Ranking nanobody variants against the FKBP10 isomerase domain

A tyrosine on a short helix marked this site on an FKBP-type domain of mouse peptidyl-prolyl cis-trans isomerase FKBP10. It sat between two acidic residues, near aromatic strand residues and several loops. The binder was a 122-residue nanobody, and each chain is numbered sequentially. Every structure and binding verdict here came from computation, not from experiment.

Target sequence: GDFIRYHYNCSLLDGTRLFSSHDYEAPQEITLGANKVIEGLDRGLQGMCVGERRQLIVPPHLAHGENGARGVPGSAVLLFEVELVSRE

Starting nanobody: EVQLVESGGGVVQPGGSLRLSCAASGFTFRLYDMYWYRQAAGIERELIASILGPRNTRYVDSVKGRFTISRDNSENTMYLQMNSLRAEDTGLYYCASGREITYRGGGDVDYWGQGTLVTVSS

This is the structural model for those sequences.
């Protein structure tokens, strides 16, 4: 239920860079457990301390599934490098 | 209700320029990625330019260096500056928007405009 701000870098397991919160020039903001972001991120961000960096390996069923999304291949395993910026 | 309303289309000679606008309403514009698609007769609608967040732009090779996507979040408006127009640029140009990729359903187009026609006469 905490409101958090975090940065992420998202890539494929082969190192292909896909997306980054830095491209938006601001950290992402979400309420944990509110079902707003892909499930693998929601789960992986649980319990982080402010300033902590974490690597998340997110299987497709916890991300964009067999169909993928714009810029994300179908059935892709995603590598997220996340950093918790703040928690309220 | 969400609306995306394109304007600025018209008839132009090869080598000419047009500026398209897309006025957005009914959603928090700054939180959405914005896109331009085009559709020529008999062809699938194709993505040609994207602006992810405030300034991160992407283009397909056929328009790089000729087209510039931009947005003004204070006016809820996206633009496409089209220079050095060619006959192959003729088509319907659609404004589109979607949530950021980490969101559920992110990366998909959530909203489409009705399109504005660009005709480049040879």
């Amino acid at each position: 239920g905490d409101f958090i701000r975090y940065h992420y870098n998202c890539s494929l397991l082969d190192g292909t860079r896909l997306f980054s919160s830095h491209d938006y020039e601001a950290p992402q903001e979400i309420t944990l457990g509110a079902n707003k972001v892909i499930e693998g991120l929601d789960r992986g961000l649980q319990g982080m301390c402010v300033g902590e960096r974490r690597q998340l390996i997110v299987p497709p069923h916890l991300a964009h599934g067999e169909n993928g999304a714009r810029g994300v291949p179908g059935s892709a395993v995603l590598l997220f490098e996340v950093e918790l910026v703040s928690r309220e | 209700e969400v609306q995306l309303v394109e304007s600025g289309g018209g008839v132009v000679q090869p080598g000419g320029s047009l500026r398209l606008s897309c006025a957005a309403s009914g959603f928090t514009f700054r939180l959405y990625d914005m896109y331009w698609y085009r559709q020529a007769a008999g062809i699938e609608r194709e993505l040609i330019a994207s602006i992810l967040g405030p300034r991160n732009t992407r283009y397909v090779d056929s328009v790089k260096g000729r087209f510039t996507i931009s947005r003004d979040n204070s006016e809820n408006t996206m633009y496409l500056q089209m220079n050095s127009l060619r006959a192959e640029d003729t088509g319907l140009y659609y404004c589109a928007s979607g949530r950021e990729i980490t969101y559920r359903g992110g990366g998909d187009v959530d909203y489409w405009g009705q399109g504005t026609l660009v005709t480049v006469s040879s």

Each candidate carried replacements in the incumbent, the best nanobody at that point, and was compared with it.

1. Pro54Val/Arg55Gly altered CDR2, where the proline lay against target Tyr24 and Glu25 and the arginine formed a salt bridge with Glu25. The variant was predicted to bind worse and was dropped. It could not be placed reliably, so lost charge pairing or a looser loop were only possibilities, and neither replacement could be singled out.

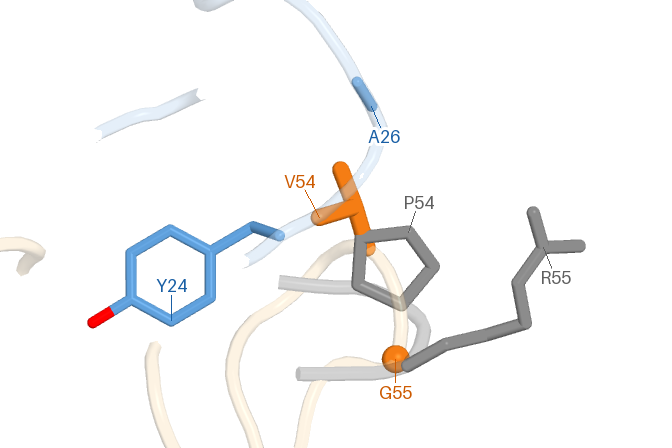
Pro54Val/Arg55Gly near target Tyr24 and Ala26, with the old binder laid onto the new pose, old side chains gray, new ones orange and target residues blue. Throughout, dashed lines are the polar contacts of just the one model drawn; only those that persist from model to model count as bonds in the text.

2. Ile101Leu changed a CDR3 residue that touched target Phe19 and Val72 and hydrogen-bonded through its backbone to His64. Computed binding became neither stronger nor weaker, and the incumbent stayed. Leucine kept those contacts and also leaned on His64, suggesting that this hydrophobic patch accepted either branching pattern.

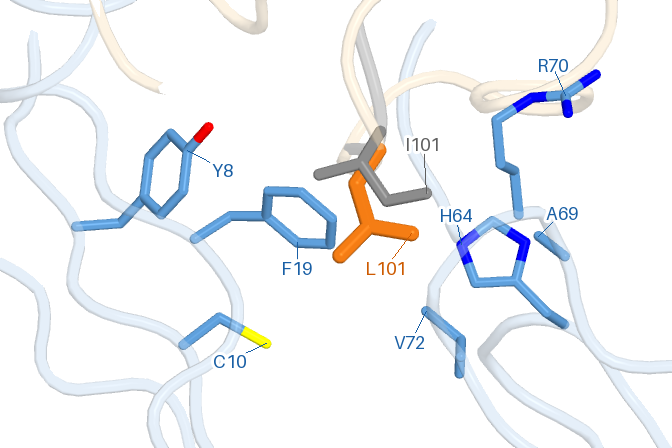
Ile101Leu among target Phe19, His64 and Val72.

3. Tyr103Leu/Arg104Met replaced two CDR3 residues. The tyrosine rested on target Lys36, while the arginine lay along Asn35, Lys36, Val37 and Glu39, hydrogen-bonding to the first three. Variant and incumbent were predicted to bind about equally, so the pair was not kept. Leucine only grazed the target, but methionine retained the backbone bond to Lys36 and contact with Lys36 and Val37, which may have sufficed.

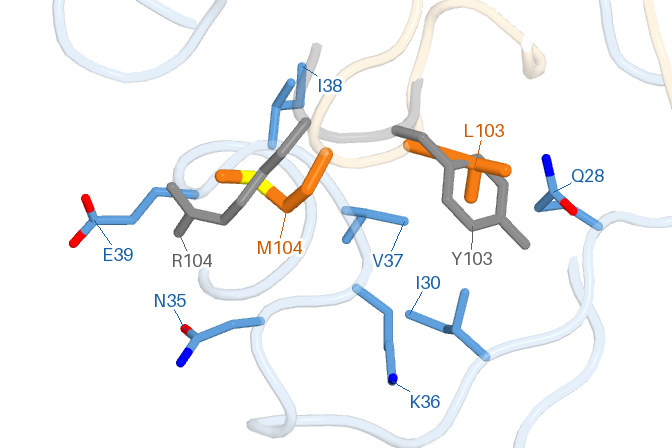
Tyr103Leu/Arg104Met beside target Gln28, Ile30 and Asn35 through Glu39.

4. Arg104Phe put an aromatic ring in place of that same arginine along the target's Asn35 loop. Predicted affinity was compromised, and arginine stayed. Only the backbone bond to Lys36 survived at this position. The rigid ring apparently supplied neither arginine's side-chain hydrogen bonds nor the packing that flexible methionine had managed.

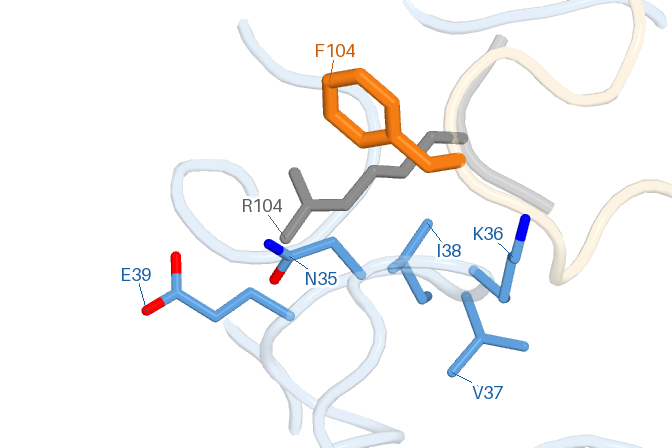
Arg104Phe beside target Asn35 through Glu39.

5. Leu52Glu introduced an acid where the CDR2 leucine touched target Phe19. Modelled binding worsened slightly, and the replacement was set aside. Glutamate still reached Phe19, but a carboxylate is costly to strip of water and was probably a poorer neighbour for the nonpolar ring.

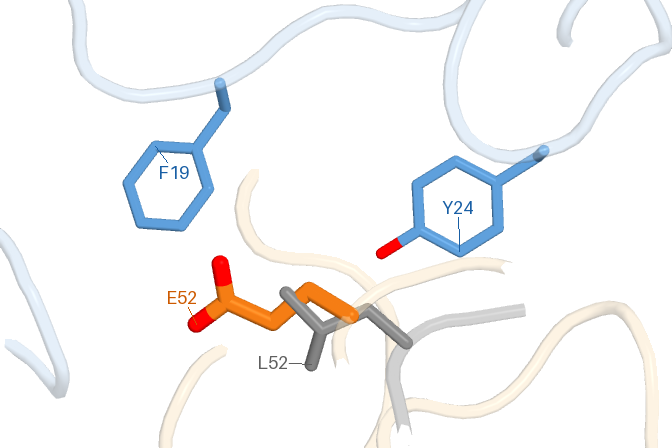
Leu52Glu near target Phe19 and Tyr24.

6. Pro54Arg exchanged the CDR2 proline lying against target Tyr24 and Glu25. What followed was a predicted enhancement of binding, and this candidate became the incumbent. Arg54 made a backbone-to-backbone hydrogen bond with target Asp23, although binder Arg55 lost its salt bridge to Glu25. Proline lacks an amide hydrogen and restricts the chain, so the benefit may have come from the backbone more than the added charge.

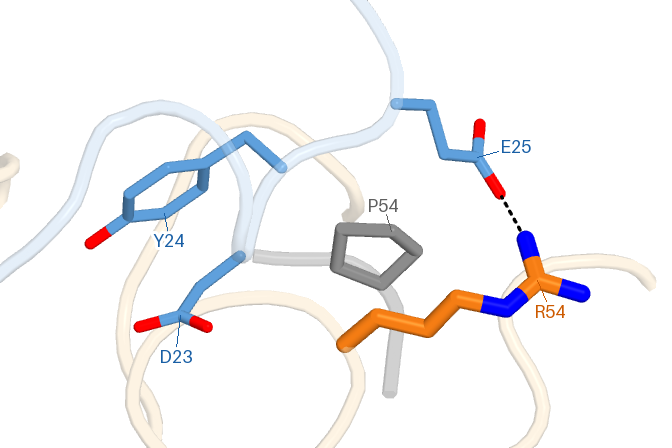
Pro54Arg beside target Asp23, Tyr24 and Glu25.

7. Arg104Glu reversed the charge of a residue that now hydrogen-bonded to target Asn35 and lay along Asn35, Lys36 and Val37. The variant was expected to bind worse and was discarded. Glutamate kept the Lys36 backbone bond and touched Lys36 and Val37, but lost Asn35. Methionine had made the same contacts without an evident penalty, which pointed to the negative charge, perhaps repelled by target Glu39.

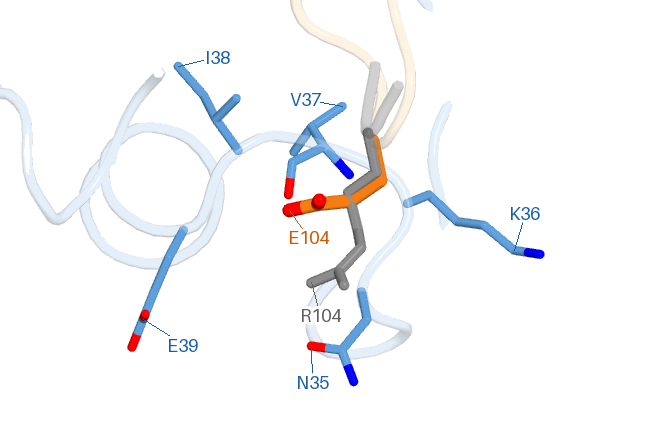
Arg104Glu beside target Asn35 through Glu39.

8. Arg104Tyr placed a phenol where arginine met target Asn35, Lys36 and Val37. The predicted effect was little change in binding, so arginine remained. Tyrosine lay along Asn35 through Ile38, kept the Lys36 backbone bond and hydrogen-bonded to the backbone of Glu39. Its hydroxyl plausibly anchored the ring in a way unavailable to phenylalanine.

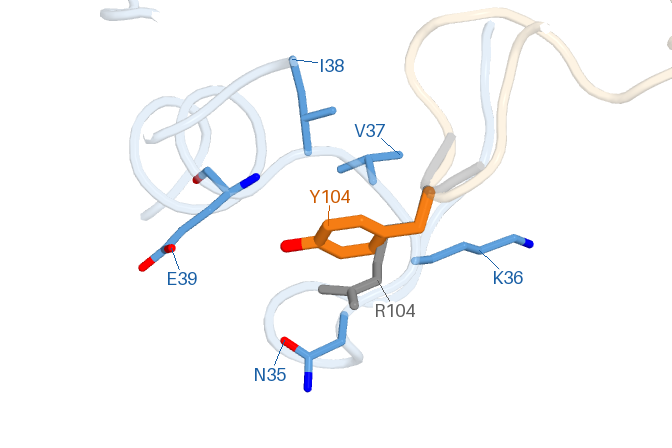
Arg104Tyr beside target Asn35 through Glu39.

9. Glu100Phe/Thr102Tyr introduced two aromatics into CDR3. The glutamate had hydrogen-bonded to target Tyr8 and Gln28 and touched Tyr24; the threonine sat against Tyr8, Leu41 and Phe80, its backbone paired with Ile38. Against the incumbent, the variant was predicted to bind far more weakly and was rejected. No dependable model of the complex emerged. Crowding around position 102 was plausible, but the two replacements could not be separated.

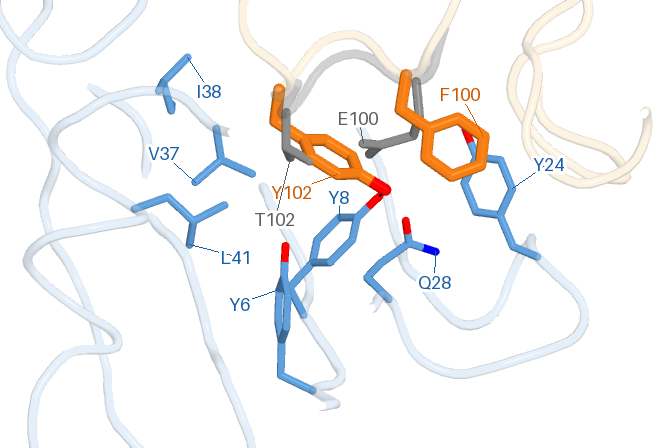
Glu100Phe/Thr102Tyr with target Tyr8, Tyr24, Gln28, Ile38 and Leu41.

10. Leu52Lys/Gly107Trp changed the leucine on target Phe19 and a CDR3 glycine whose backbone hydrogen-bonded to target Arg70. Computed affinity was severely compromised, and neither was kept. Lysine still touched Phe19, while tryptophan met His64 and Ala69 and the bond to Arg70 disappeared. Binder Tyr35 also left Arg70. Charge beside the aromatic ring, bulk against the Arg70 loop or both could have been responsible.

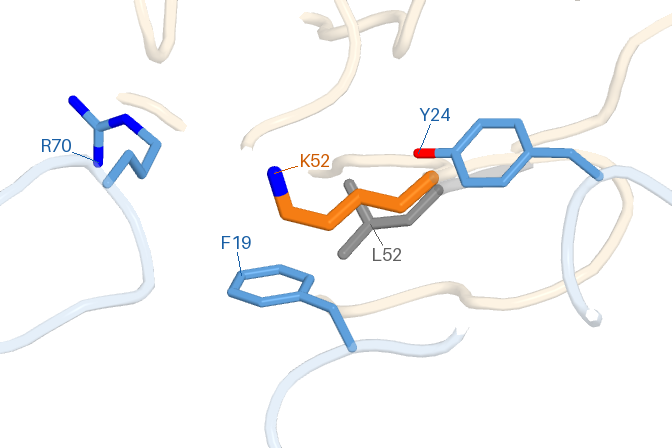
Leu52Lys with target Phe19, Tyr24 and Arg70.

11. Tyr35Asp replaced a CDR1 tyrosine that lay against target Arg70 and hydrogen-bonded to it. Predicted binding held steady, and the incumbent stood. Aspartate formed a salt bridge with Arg70, while binder Asn56 lost its bond to target Asp23. One favorable arrangement seemed to have been traded for another of similar worth.

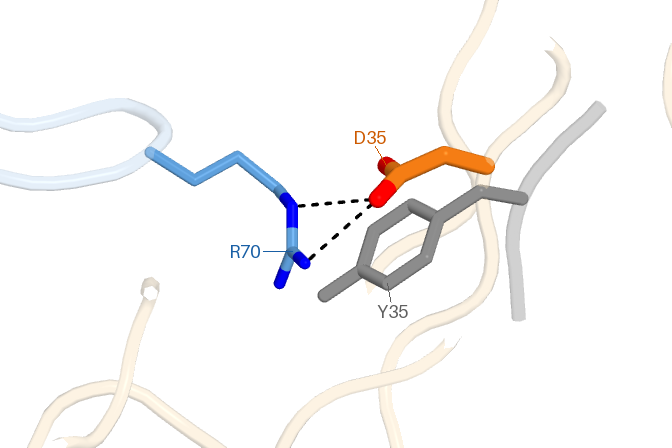
Tyr35Asp beside target Arg70.

12. Leu52Ile moved the branch point of the side chain touching target Phe19. A slight enhancement of modelled binding followed, making this the incumbent. Isoleucine touched the same ring and gained no new partner, so the contacts did not explain the small advantage.

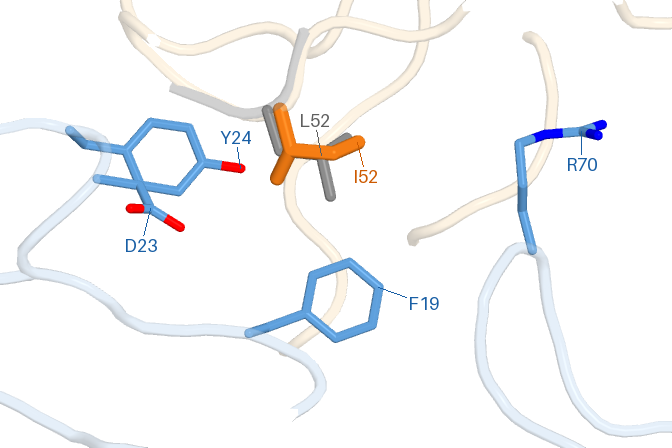
Leu52Ile with target Phe19, Asp23, Tyr24 and Arg70.

13. Glu100Pro/Ile101Leu changed adjacent CDR3 residues. The glutamate hydrogen-bonded to target Tyr8 and touched Tyr24, and the isoleucine contacted Phe19, His64 and Val72. The variant was predicted to bind better, and both replacements were carried forward. Proline rested on Tyr24 alone, while leucine kept Phe19, Val72 and the backbone bond to His64. Binder Ile52 lost touch with Phe19. Since Ile101Leu alone had been neutral in an earlier background, proline was the likelier contributor, perhaps by removing a partly buried charge.

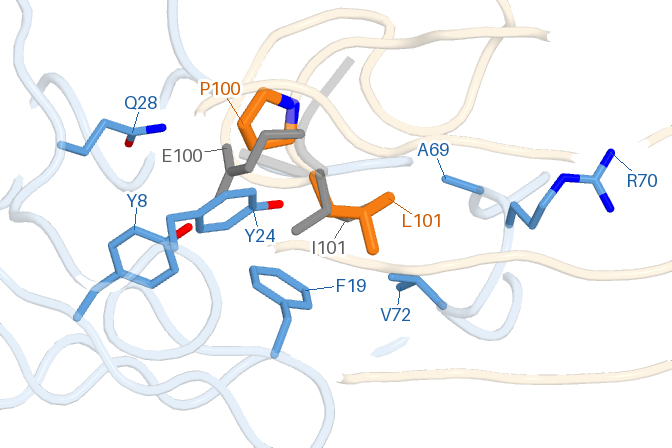
Glu100Pro/Ile101Leu among target Tyr8, Phe19, Tyr24 and Val72.

14. Pro100Arg put a long, basic side chain where proline rested on target Tyr24. Binding was expected to be neither stronger nor weaker, and proline was retained. Arginine kept the Tyr24 contact and restored a hydrogen bond to Tyr8. A tie between such different residues suggested that shedding the acid had mattered more than stiffening the loop.

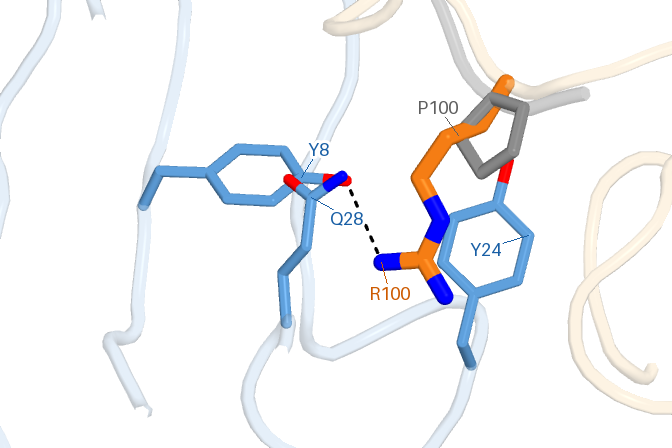
Pro100Arg with target Tyr8, Tyr24 and Gln28.

15. Asn56Lys replaced a CDR2 asparagine that touched and hydrogen-bonded to target Asp23. The variant was predicted to bind more tightly than the incumbent and took its place. Lysine formed a salt bridge with Asp23 and a hydrogen bond to the backbone of target Leu18, a partner that binder Arg58 gave up. Its reach and positive charge probably let it serve both sites.

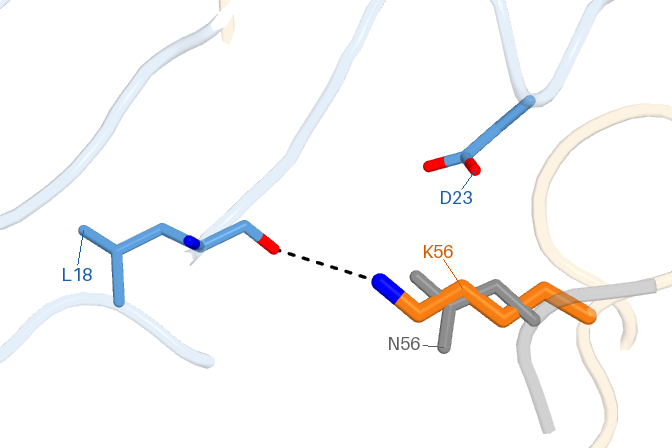
Asn56Lys with target Leu18 and Asp23.

16. Gly107Ser added a small side chain to the glycine whose backbone bonded to target Arg70. Predicted affinity fell, and glycine stayed. Serine preserved that bond and touched Ala69, but the binder's framework residues Tyr37 and Leu47 lost Arg70, and its Leu101 lost Val72. Despite new backbone bonds from neighbouring residues to Arg70, even this small addition seemed to disturb the fit.

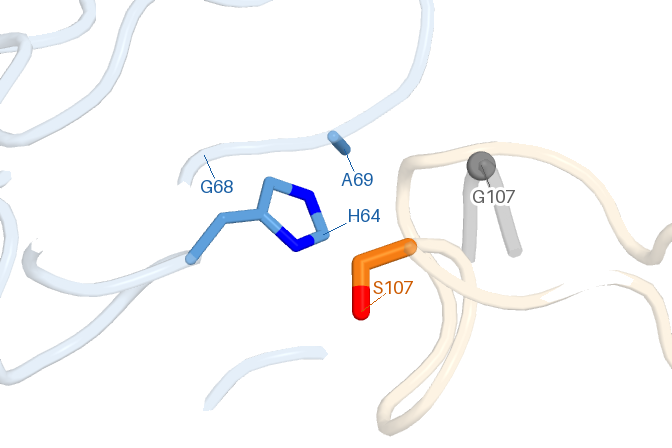
Gly107Ser near target His64, Gly68 and Ala69, with the old binder laid onto the new pose.

The best design overall was candidate 15, carrying Leu52Ile/Pro54Arg/Asn56Lys/Glu100Pro/Ile101Leu. It was predicted to bind far better than the starting nanobody, and its interface was modelled with confidence.

Final nanobody: EVQLVESGGGVVQPGGSLRLSCAASGFTFRLYDMYWYRQAAGIERELIASIIGRRKTRYVDSVKGRFTISRDNSENTMYLQMNSLRAEDTGLYYCASGRPLTYRGGGDVDYWGQGTLVTVSS

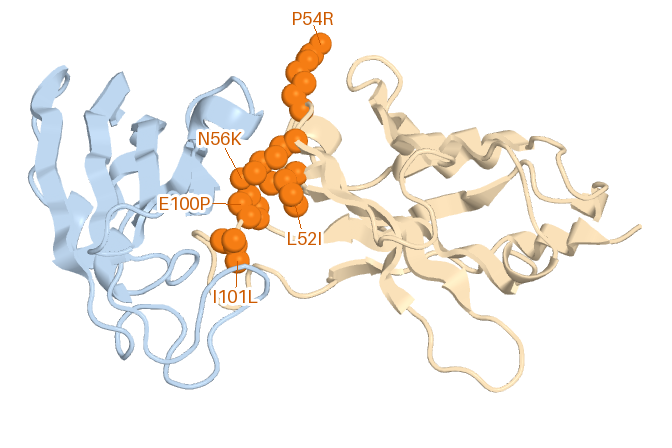
The final complex, with the target pale blue, the binder pale orange and side chains that differ from the start as orange spheres.

Taken together, the predictions favored a CDR3 that combined compact hydrophobic packing with backbone hydrogen bonds. That meant proline or arginine at 100 against target Tyr24, leucine or isoleucine at 101 against Phe19 and Val72, and threonine retained at 102 beside Tyr8, Ile38 and Leu41. Position 104 suited a side chain able to lie along the target's Asn35 loop, such as arginine or tyrosine, and 107 was best left as glycine beside Arg70.

In CDR2, the predictions favored basic residues facing the target's acidic Asp23 and Glu25: Arg54 for its backbone bond, and Arg55 and Lys56 for salt bridges. They preferred a branched, nonpolar residue at 52. They weighed against charge at 52, glutamate or phenylalanine at 104, added bulk at 107, paired aromatics at 100 and 102, and valine with glycine at 54 and 55.